The starting design is an antibody Fv against an ArsR family transcriptional regulator from Bacteroidota.

Target: MELLEVIKSLSNETRLNILKWLKDPYAHFPKEELSEEALELGVCVSDIAKKAGMSVPTVSDYLKTMAVANILIATRRGQWTYYKRNEQLLQELAMHIKNVL

Starting design: VH: EVQLVQSGAEVKKPGSSVKVSCKASGGNFRKFVISWVRQAPGQGLEWMGGYFIPANRKNYAQKFQGRVTITADESTSTAYMELSSLRSEDTAVYYCARDDNIKNLGQDVPSELTIYWGQGTLVTVSS VL: DIQMTQSPSSLSASVGDRVTITCRASQSDDDDLNWYQQKPGKAPKLLIYDASSLQSGVPSRFSGSGSGTDFTLTISSLQPEDFATYYCQQNLYDQMTFGQGTKLEIK

Modelled complex:
């Protein structure tokens, strides 16, 4: 885990909100836009952008920043890109904050 | 062993609609990304729209928004593209394409991609 | 919207020549870039994926390079069967986008 890069990636209100929304997609995204098969991949960029009230290119840049920091896992299906939380990394971060910092 | 077979050529009048079918054999139809791409005579390839079937997600090129509808019938493994309000400029070969790939960013590149194309359907719009 | 510009739009070359075709994308964030070959009356055929990976069954004289917004398809020694139109293609922001094409004619 690259701790400084993770913390830098999280020091943004929108990126923190994205993490919260991706923790429980059924609580934050219309059920019509969710499917069981797609939820294994996460939520697509356009749905996240719609929730954030921002353009797709802008949200895509935020999501890429978080994926480079390994906070999110990105999966591509054709022209669609899906993002989900990297739960292993987030657990490591929580343990590091508790036990080291 | 995977084939995409499209419906036959059609001649249409301006103002009408056309519905082209694309029947897939092999693979799991529910796992597909289907795209529709057209090519006017002597022109390049033009994407019209796509359908990520597992997520029930569709997107259409802005040029065709409001005129194109992409659907699928899982029981027959068939995708459809319907284009309404036809004009002579819509004369083209219409292709369906299927993408089965799952790409996890940051992982090794696969040794090949699984992408298939239908044979094309000529739609002629004339009065 | 994403736009892809190929150069040149047409090209004449002799058998055995080294041929280079370029593609410039208006947007890139390390997404797929593919190269397709299309012969008259046929569906497109995938040659190169992910900018530089050779598709199975494609001759090794074809290669791709580039990153970001600038990409190149190279044919190291042109063969008679390479007479075709070539397209670059990108998947980005829920869209599939093609370049306008490069028509390769054999002298």

Numbering is sequential along each chain, and binder residues are marked VH or VL. The Fv sits around target residues 73–83, two strands joined by a turn. CDR-H3 runs along target A74 to R77, CDR-H2 covers target W80, and CDR-H1 and CDR-L3 meet the turn at target G78 and Q79. CDR-L1 reaches the helix bearing target K64. All structures and binding changes here are computational predictions, not experimental observations.

## Variant 1: VH 104

VH N104I is predicted to bind more tightly than the starting design and becomes the baseline. The asparagine in CDR-H3 hydrogen-bonds to target T75, whereas isoleucine only brushes target I73, A74 and T75. VH V33 also loses contact with target G78. A β-branched residue may suit a loop lying beside a strand, but the contacts alone do not explain the gain.

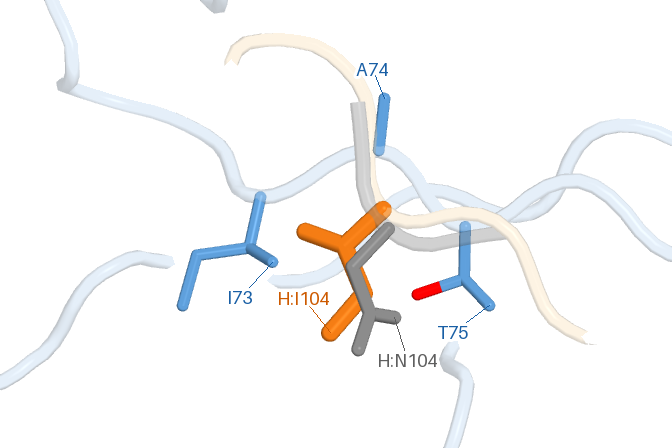
VH N104I beside target I73, A74 and T75, with the old side chain in gray, the new in orange and target residues in blue. Throughout, dashed lines are the polar contacts of just the one model drawn; some don't hold up in repeat predictions, and the text doesn't count them.

## Variant 2: VH 57 and 99

VH R57K + VH D99E is predicted to bind more weakly, so the baseline stands. Lysine keeps the salt bridge to target D47 and the contact with target W80, but lacks arginine's bridge to target E33 and its contact with target C44. VH E99 gains a hydrogen bond to the backbone of target G78. Losing arginine's broad charged group may outweigh that bond, although either mutation could be responsible.

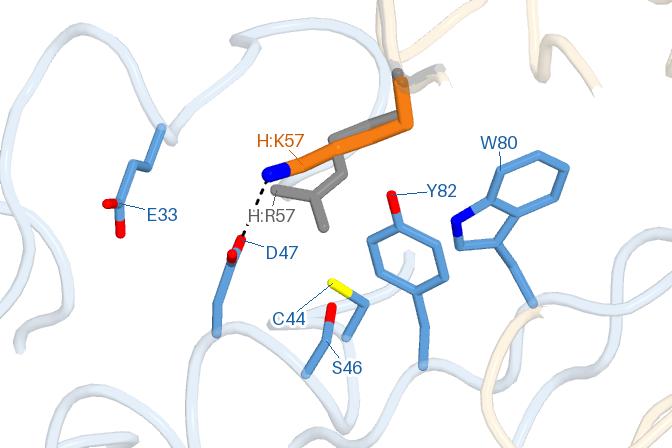
VH R57K among target E33, C44, D47 and W80.

## Variant 3: VH 54 and 102

VH P54L + VH I102E is predicted to be advantageous, and both mutations enter the baseline. In CDR-H2, leucine preserves the backbone hydrogen bond to target S35 and adds packing against helical target residues E37 and A38. In CDR-H3, glutamate lies against target R77 as isoleucine does, but also pairs with its charge and reaches target T75. VH V33 regains target G78, while VH N101 loses its backbone bond to target R77. Both new side chains plausibly contribute.

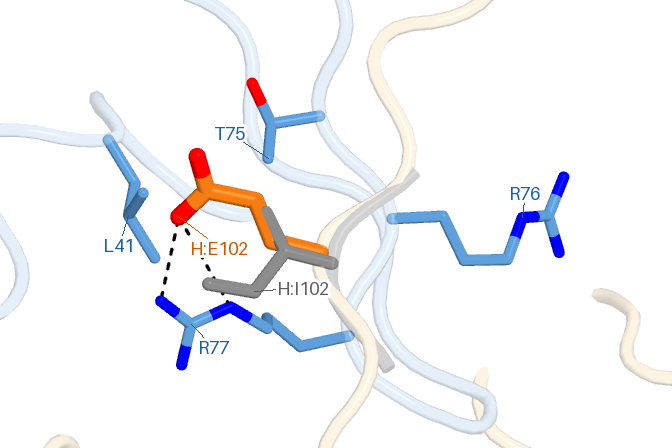
VH I102E with target L41, T75, R76 and R77.

## Variant 4: VL 93

VL Y93H is predicted to be tolerated, with no gain to carry forward. Histidine rests against target V56 and P57 just as tyrosine does, suggesting that a smaller ring in CDR-L3 covers this helical patch adequately.

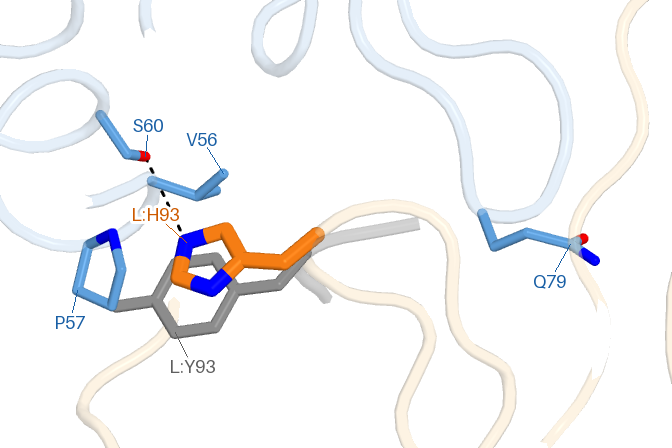
VL Y93H near target V56, P57 and S60.

## Variant 5: VL 32 and 94

VL D32L + VL D94G leaves predicted binding about the same and is not kept. Leucine stays against target R76 but cannot form aspartate's salt bridge. Glycine gives up a hydrogen bond to target S46, a backbone pairing with target Q79 and contact with target W80. The contacts do not explain why these losses cost so little, though polar bonds often only repay the cost of shedding water.

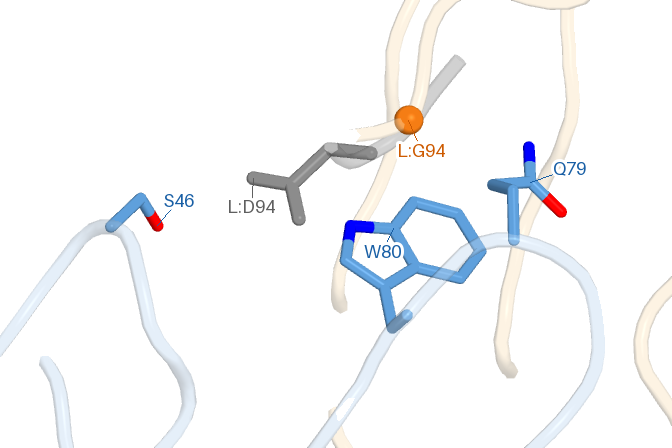
VL D94G beside target S46, Q79 and W80.

## Variant 6: VH 59

VH N59M is predicted to be neutral, leaving the baseline unchanged. Asparagine only grazes target W80, while the longer methionine settles against it. Methionine generally suits aromatic surfaces, but this tryptophan already has several binder partners and may have little more to offer.

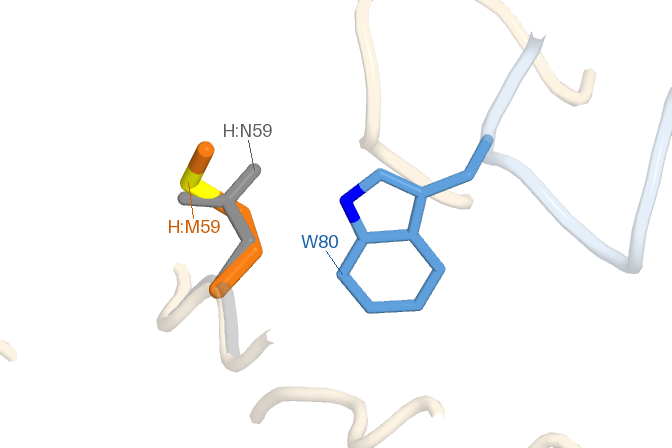
VH N59M next to target W80.

## Variant 7: VL 93

VL Y93W is predicted to bind about as tightly as the baseline and is set aside. The larger ring meets the same target residues, V56 and P57, and elsewhere VH S35 picks up a hydrogen bond to target Q79. Together with the histidine variant, this suggests that ring size matters little here.

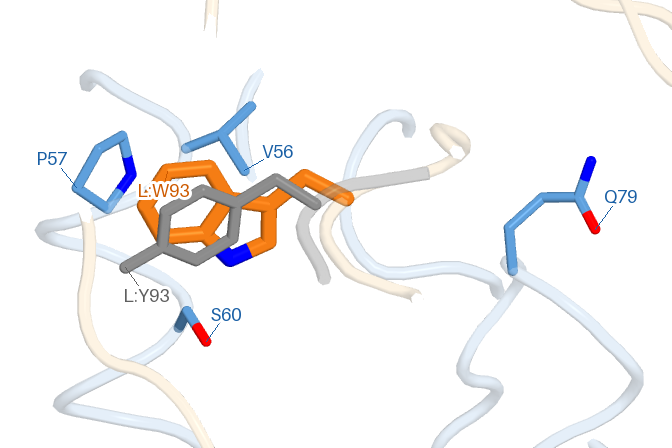
VL Y93W near target V56, P57 and S60.

## Variant 8: VL 96

With VL M96S, predicted binding is essentially unchanged, and the baseline stays. Both methionine and serine make only glancing contact with target Q79. This CDR-L3 position probably contributes too little for the change in size and polarity to register.

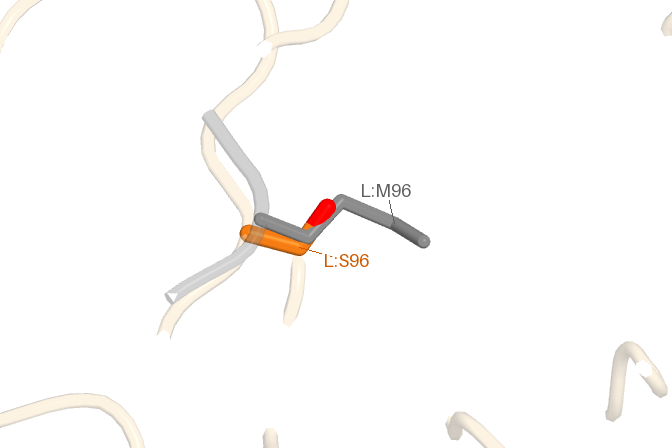
VL M96S, with no target residue close enough to be drawn.

## Variant 9: VH 105

VH L105F is predicted to be tolerated without benefit, so leucine remains. The main-chain hydrogen bond with target A74 survives, while side-chain packing shifts from that residue to target A67 and V68. VH S35 also gains its bond to target Q79. One hydrophobic contact seems to be traded for another of similar worth.

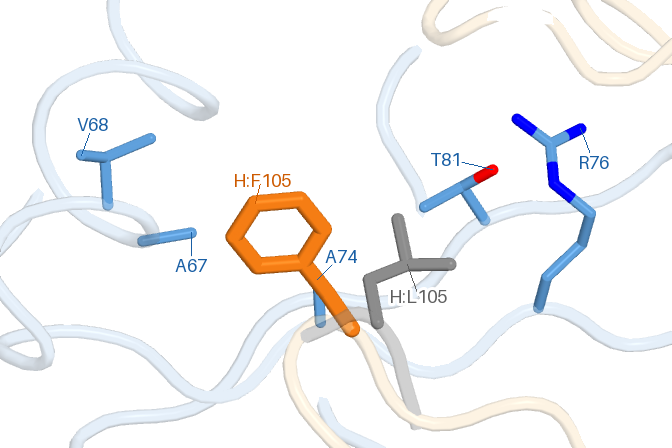
VH L105F among target A67, V68, A74 and R76.

## Variant 10: VH 30 and 57

VH R30T + VH R57K makes no clear difference to predicted binding and is not adopted. Threonine loses the salt bridge to target E37, and VH L54 loses contact with target A38. Lysine reproduces arginine's current contacts with target D47, W80 and the E33 backbone, which may be why this pair fares better than variant 2. Other gains may also compensate: VH S35 bonds to target Q79, VH N59 meets target W80, and VL D30 pairs with target R76.

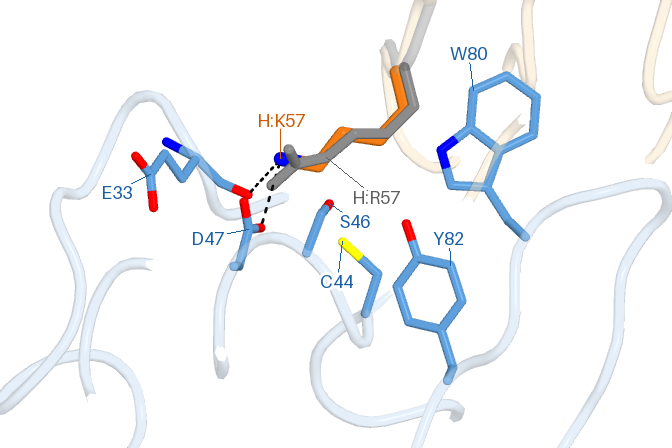
VH R57K with target E33, S46, D47 and W80.

## Variant 11: VH 106 and VL 95

VH G106Y + VL Q95E is predicted to bind more tightly, and the pair is carried forward. Glycine makes no lasting contact, but tyrosine spreads across target K64, A67 and V68 on the helix and target A74 on the strand. Its ring suits these small nonpolar side chains and the lysine's hydrocarbon stem.

Nearby, VH I104 now rests on target T75, VH L105 reaches target R76, and VH N101 recovers its backbone bond to target R77. VL 95 only skims target Q79 before and after, so tyrosine is the likelier source of the gain, although it is not tested alone.

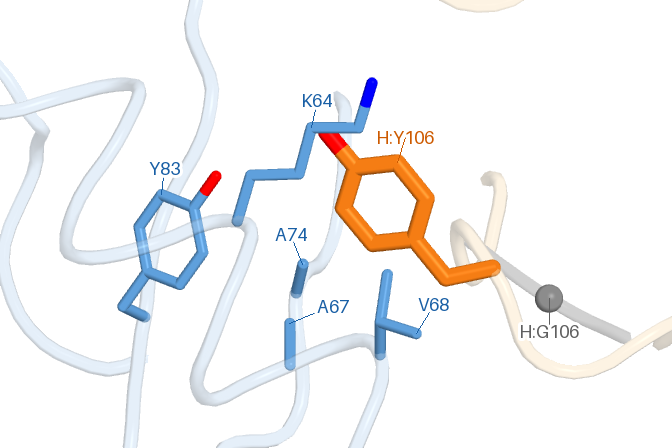
VH G106Y with target K64, A67, V68 and A74.

## Variant 12: VH 50

VH G50R is predicted to be severely damaging and is discarded. Glycine lies just within reach of target Q79 and W80. Arginine presses against that tryptophan, and VH V33 loses its packing with target R77, G78 and W80. New hydrogen bonds from VH R57 to target Y82 and from VH N59 to target Q79 do not rescue the variant. The bulky side chain probably takes up room that the target's turn needs.

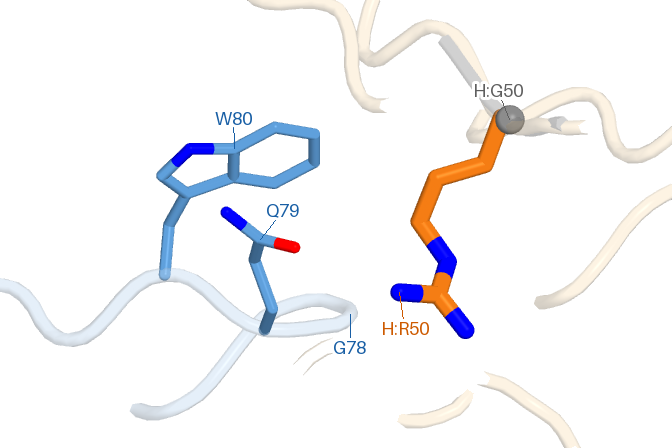
VH G50R at target G78, Q79 and W80, with the old binder laid onto the new pose.

## Variant 13: VH 100 and 106

VH D100S + VH Y106E is predicted to bind more weakly, and the baseline holds. Serine loses only a marginal contact with target R77. Glutamate retains just target A67 from the patch that tyrosine covers. The backbone bonds from VH K31 and VH N101 to target R77 also disappear, as does the packing of VH I104 against target T75. A carboxylate probably suits the largely nonpolar patch poorly, though the serine may also unsettle the loop.

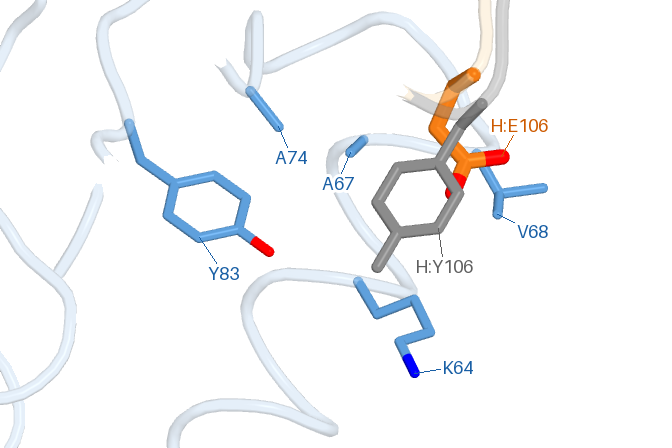
VH Y106E with target K64, A67, V68 and A74.

## Variant 14: VH 35 and VL 93

VH S35T + VL Y93Q is predicted to be neutral and is not retained. Threonine stays near target Q79 but lacks serine's hydrogen bond to it. Glutamine lies against target V56 and P57 like the rings tried before it, so VL 93 appears not to need an aromatic residue.

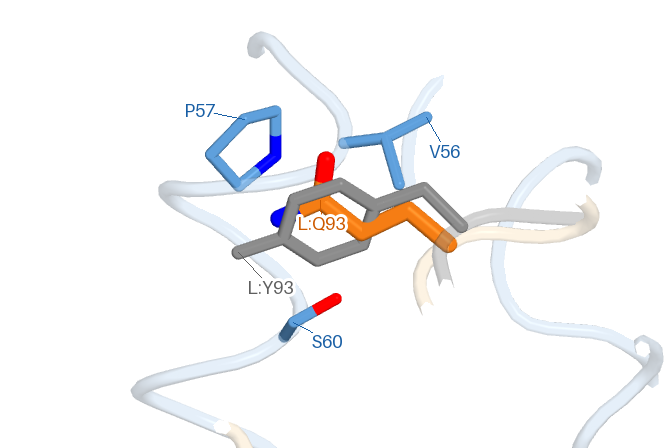
VL Y93Q near target V56, P57 and S60.

## Variant 15: VH 106 and VL 95

VH Y106T + VL E95R is predicted to be damaging, so neither mutation is kept. Threonine touches target A67, I73 and A74 but misses target K64 and V68. VH Q107 loses its hydrogen bonds to the backbone of target A67 and V68, and VH I104 slips off target T75. VL 95 remains at the fringe of target Q79. Its charge reversal could matter, but the simpler reading is that a small side chain cannot replace tyrosine's broad surface.

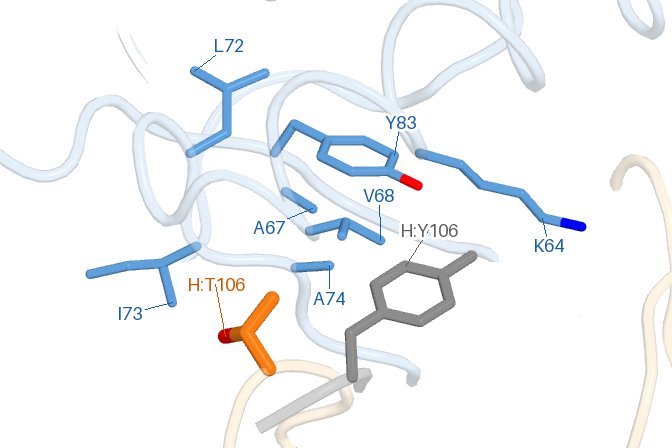
VH Y106T among target K64, A67, V68, I73 and A74.

## Variant 16: VH 51

Predicted binding holds steady with VH Y51I, and the baseline is unchanged. Neither side chain does more than brush target W80. VH K31 and VH N101 lose their backbone bonds to target R77, which suggests that losing those same bonds does not by itself explain variant 13.

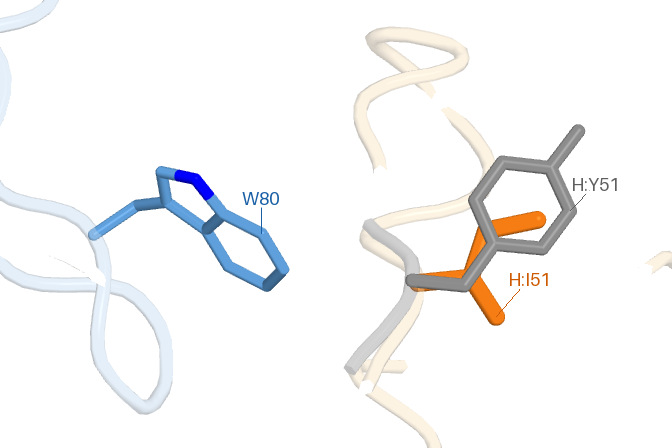
VH Y51I next to target W80.

## Variant 17: VH 30 and 52

VH R30K + VH F52P is predicted to bind more weakly and is dropped. Lysine preserves the salt bridge to target E37. Phenylalanine nestles among target L41, R77, W80 and Y82, whereas proline reaches only the tryptophan. VH R57 rearranges its polar contacts and leaves target W80, VH N101 loses its bond to target R77, and VH K31 brings its positive charge close to that arginine. The missing aromatic ring, perhaps with proline's backbone constraint, is the likeliest cause.

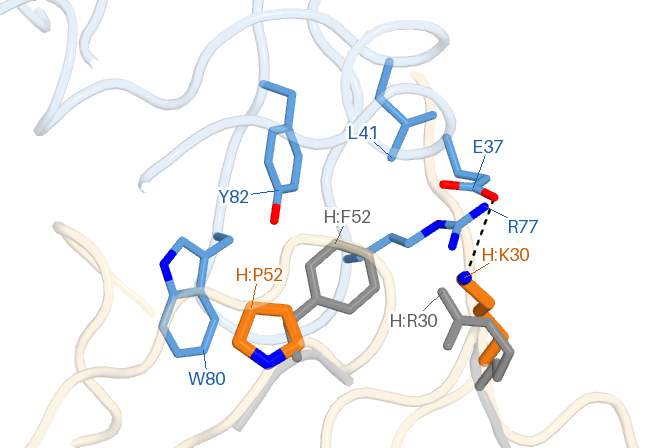
VH R30K + VH F52P with target E37, L41, R77, W80 and Y82.

## The resulting design

The best design is variant 11, which is predicted to bind far more tightly than the start. It carries VH P54L + VH I102E + VH N104I + VH G106Y + VL Q95E, and its interface is modelled with confidence.

Final design: VH: EVQLVQSGAEVKKPGSSVKVSCKASGGNFRKFVISWVRQAPGQGLEWMGGYFILANRKNYAQKFQGRVTITADESTSTAYMELSSLRSEDTAVYYCARDDNEKILYQDVPSELTIYWGQGTLVTVSS VL: DIQMTQSPSSLSASVGDRVTITCRASQSDDDDLNWYQQKPGKAPKLLIYDASSLQSGVPSRFSGSGSGTDFTLTISSLQPEDFATYYCQQNLYDEMTFGQGTKLEIK

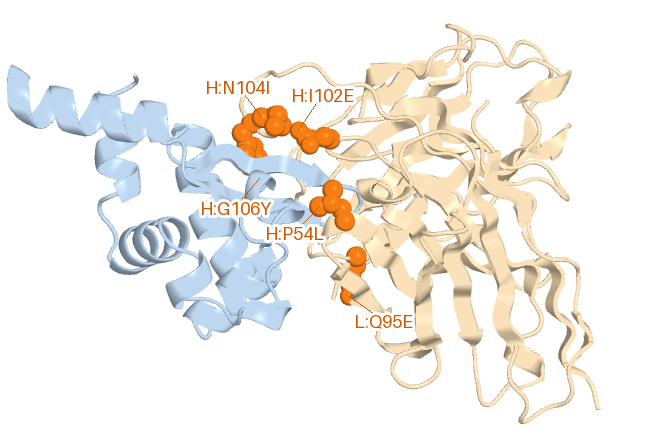
The whole final complex, with the target in pale blue, the binder in pale orange and side chains that differ from the start as orange spheres.

## What this target wants

The predictions favor a binder that follows the strand from target A74 to R77 with backbone hydrogen bonds and covers the nonpolar surfaces on either side. Aromatic residues suit VH 52, beside target L41, W80 and Y82, and VH 106, across target K64, A67, V68 and A74. Isoleucine is favored over asparagine at VH 104, the only gain traced to a single mutation. Leucine at VH 54 and glutamate at VH 102 are favored as a pair, supplying helix packing and a charge partner for target R77.

Around this core, the modelled interface places acidic CDR-L1 residues against target K64 and R76, and a basic VH 57 against target D47. The substitutions tried at VL 93, VL 96, VH 51, VH 59 and VH 105 change predicted binding little. The predictions argue against replacing the rings at VH 52 and VH 106 with small or charged residues, though that evidence comes from paired mutations. Most strongly, they favor keeping bulk out of VH 50, where glycine appears to leave room for target Q79 and W80.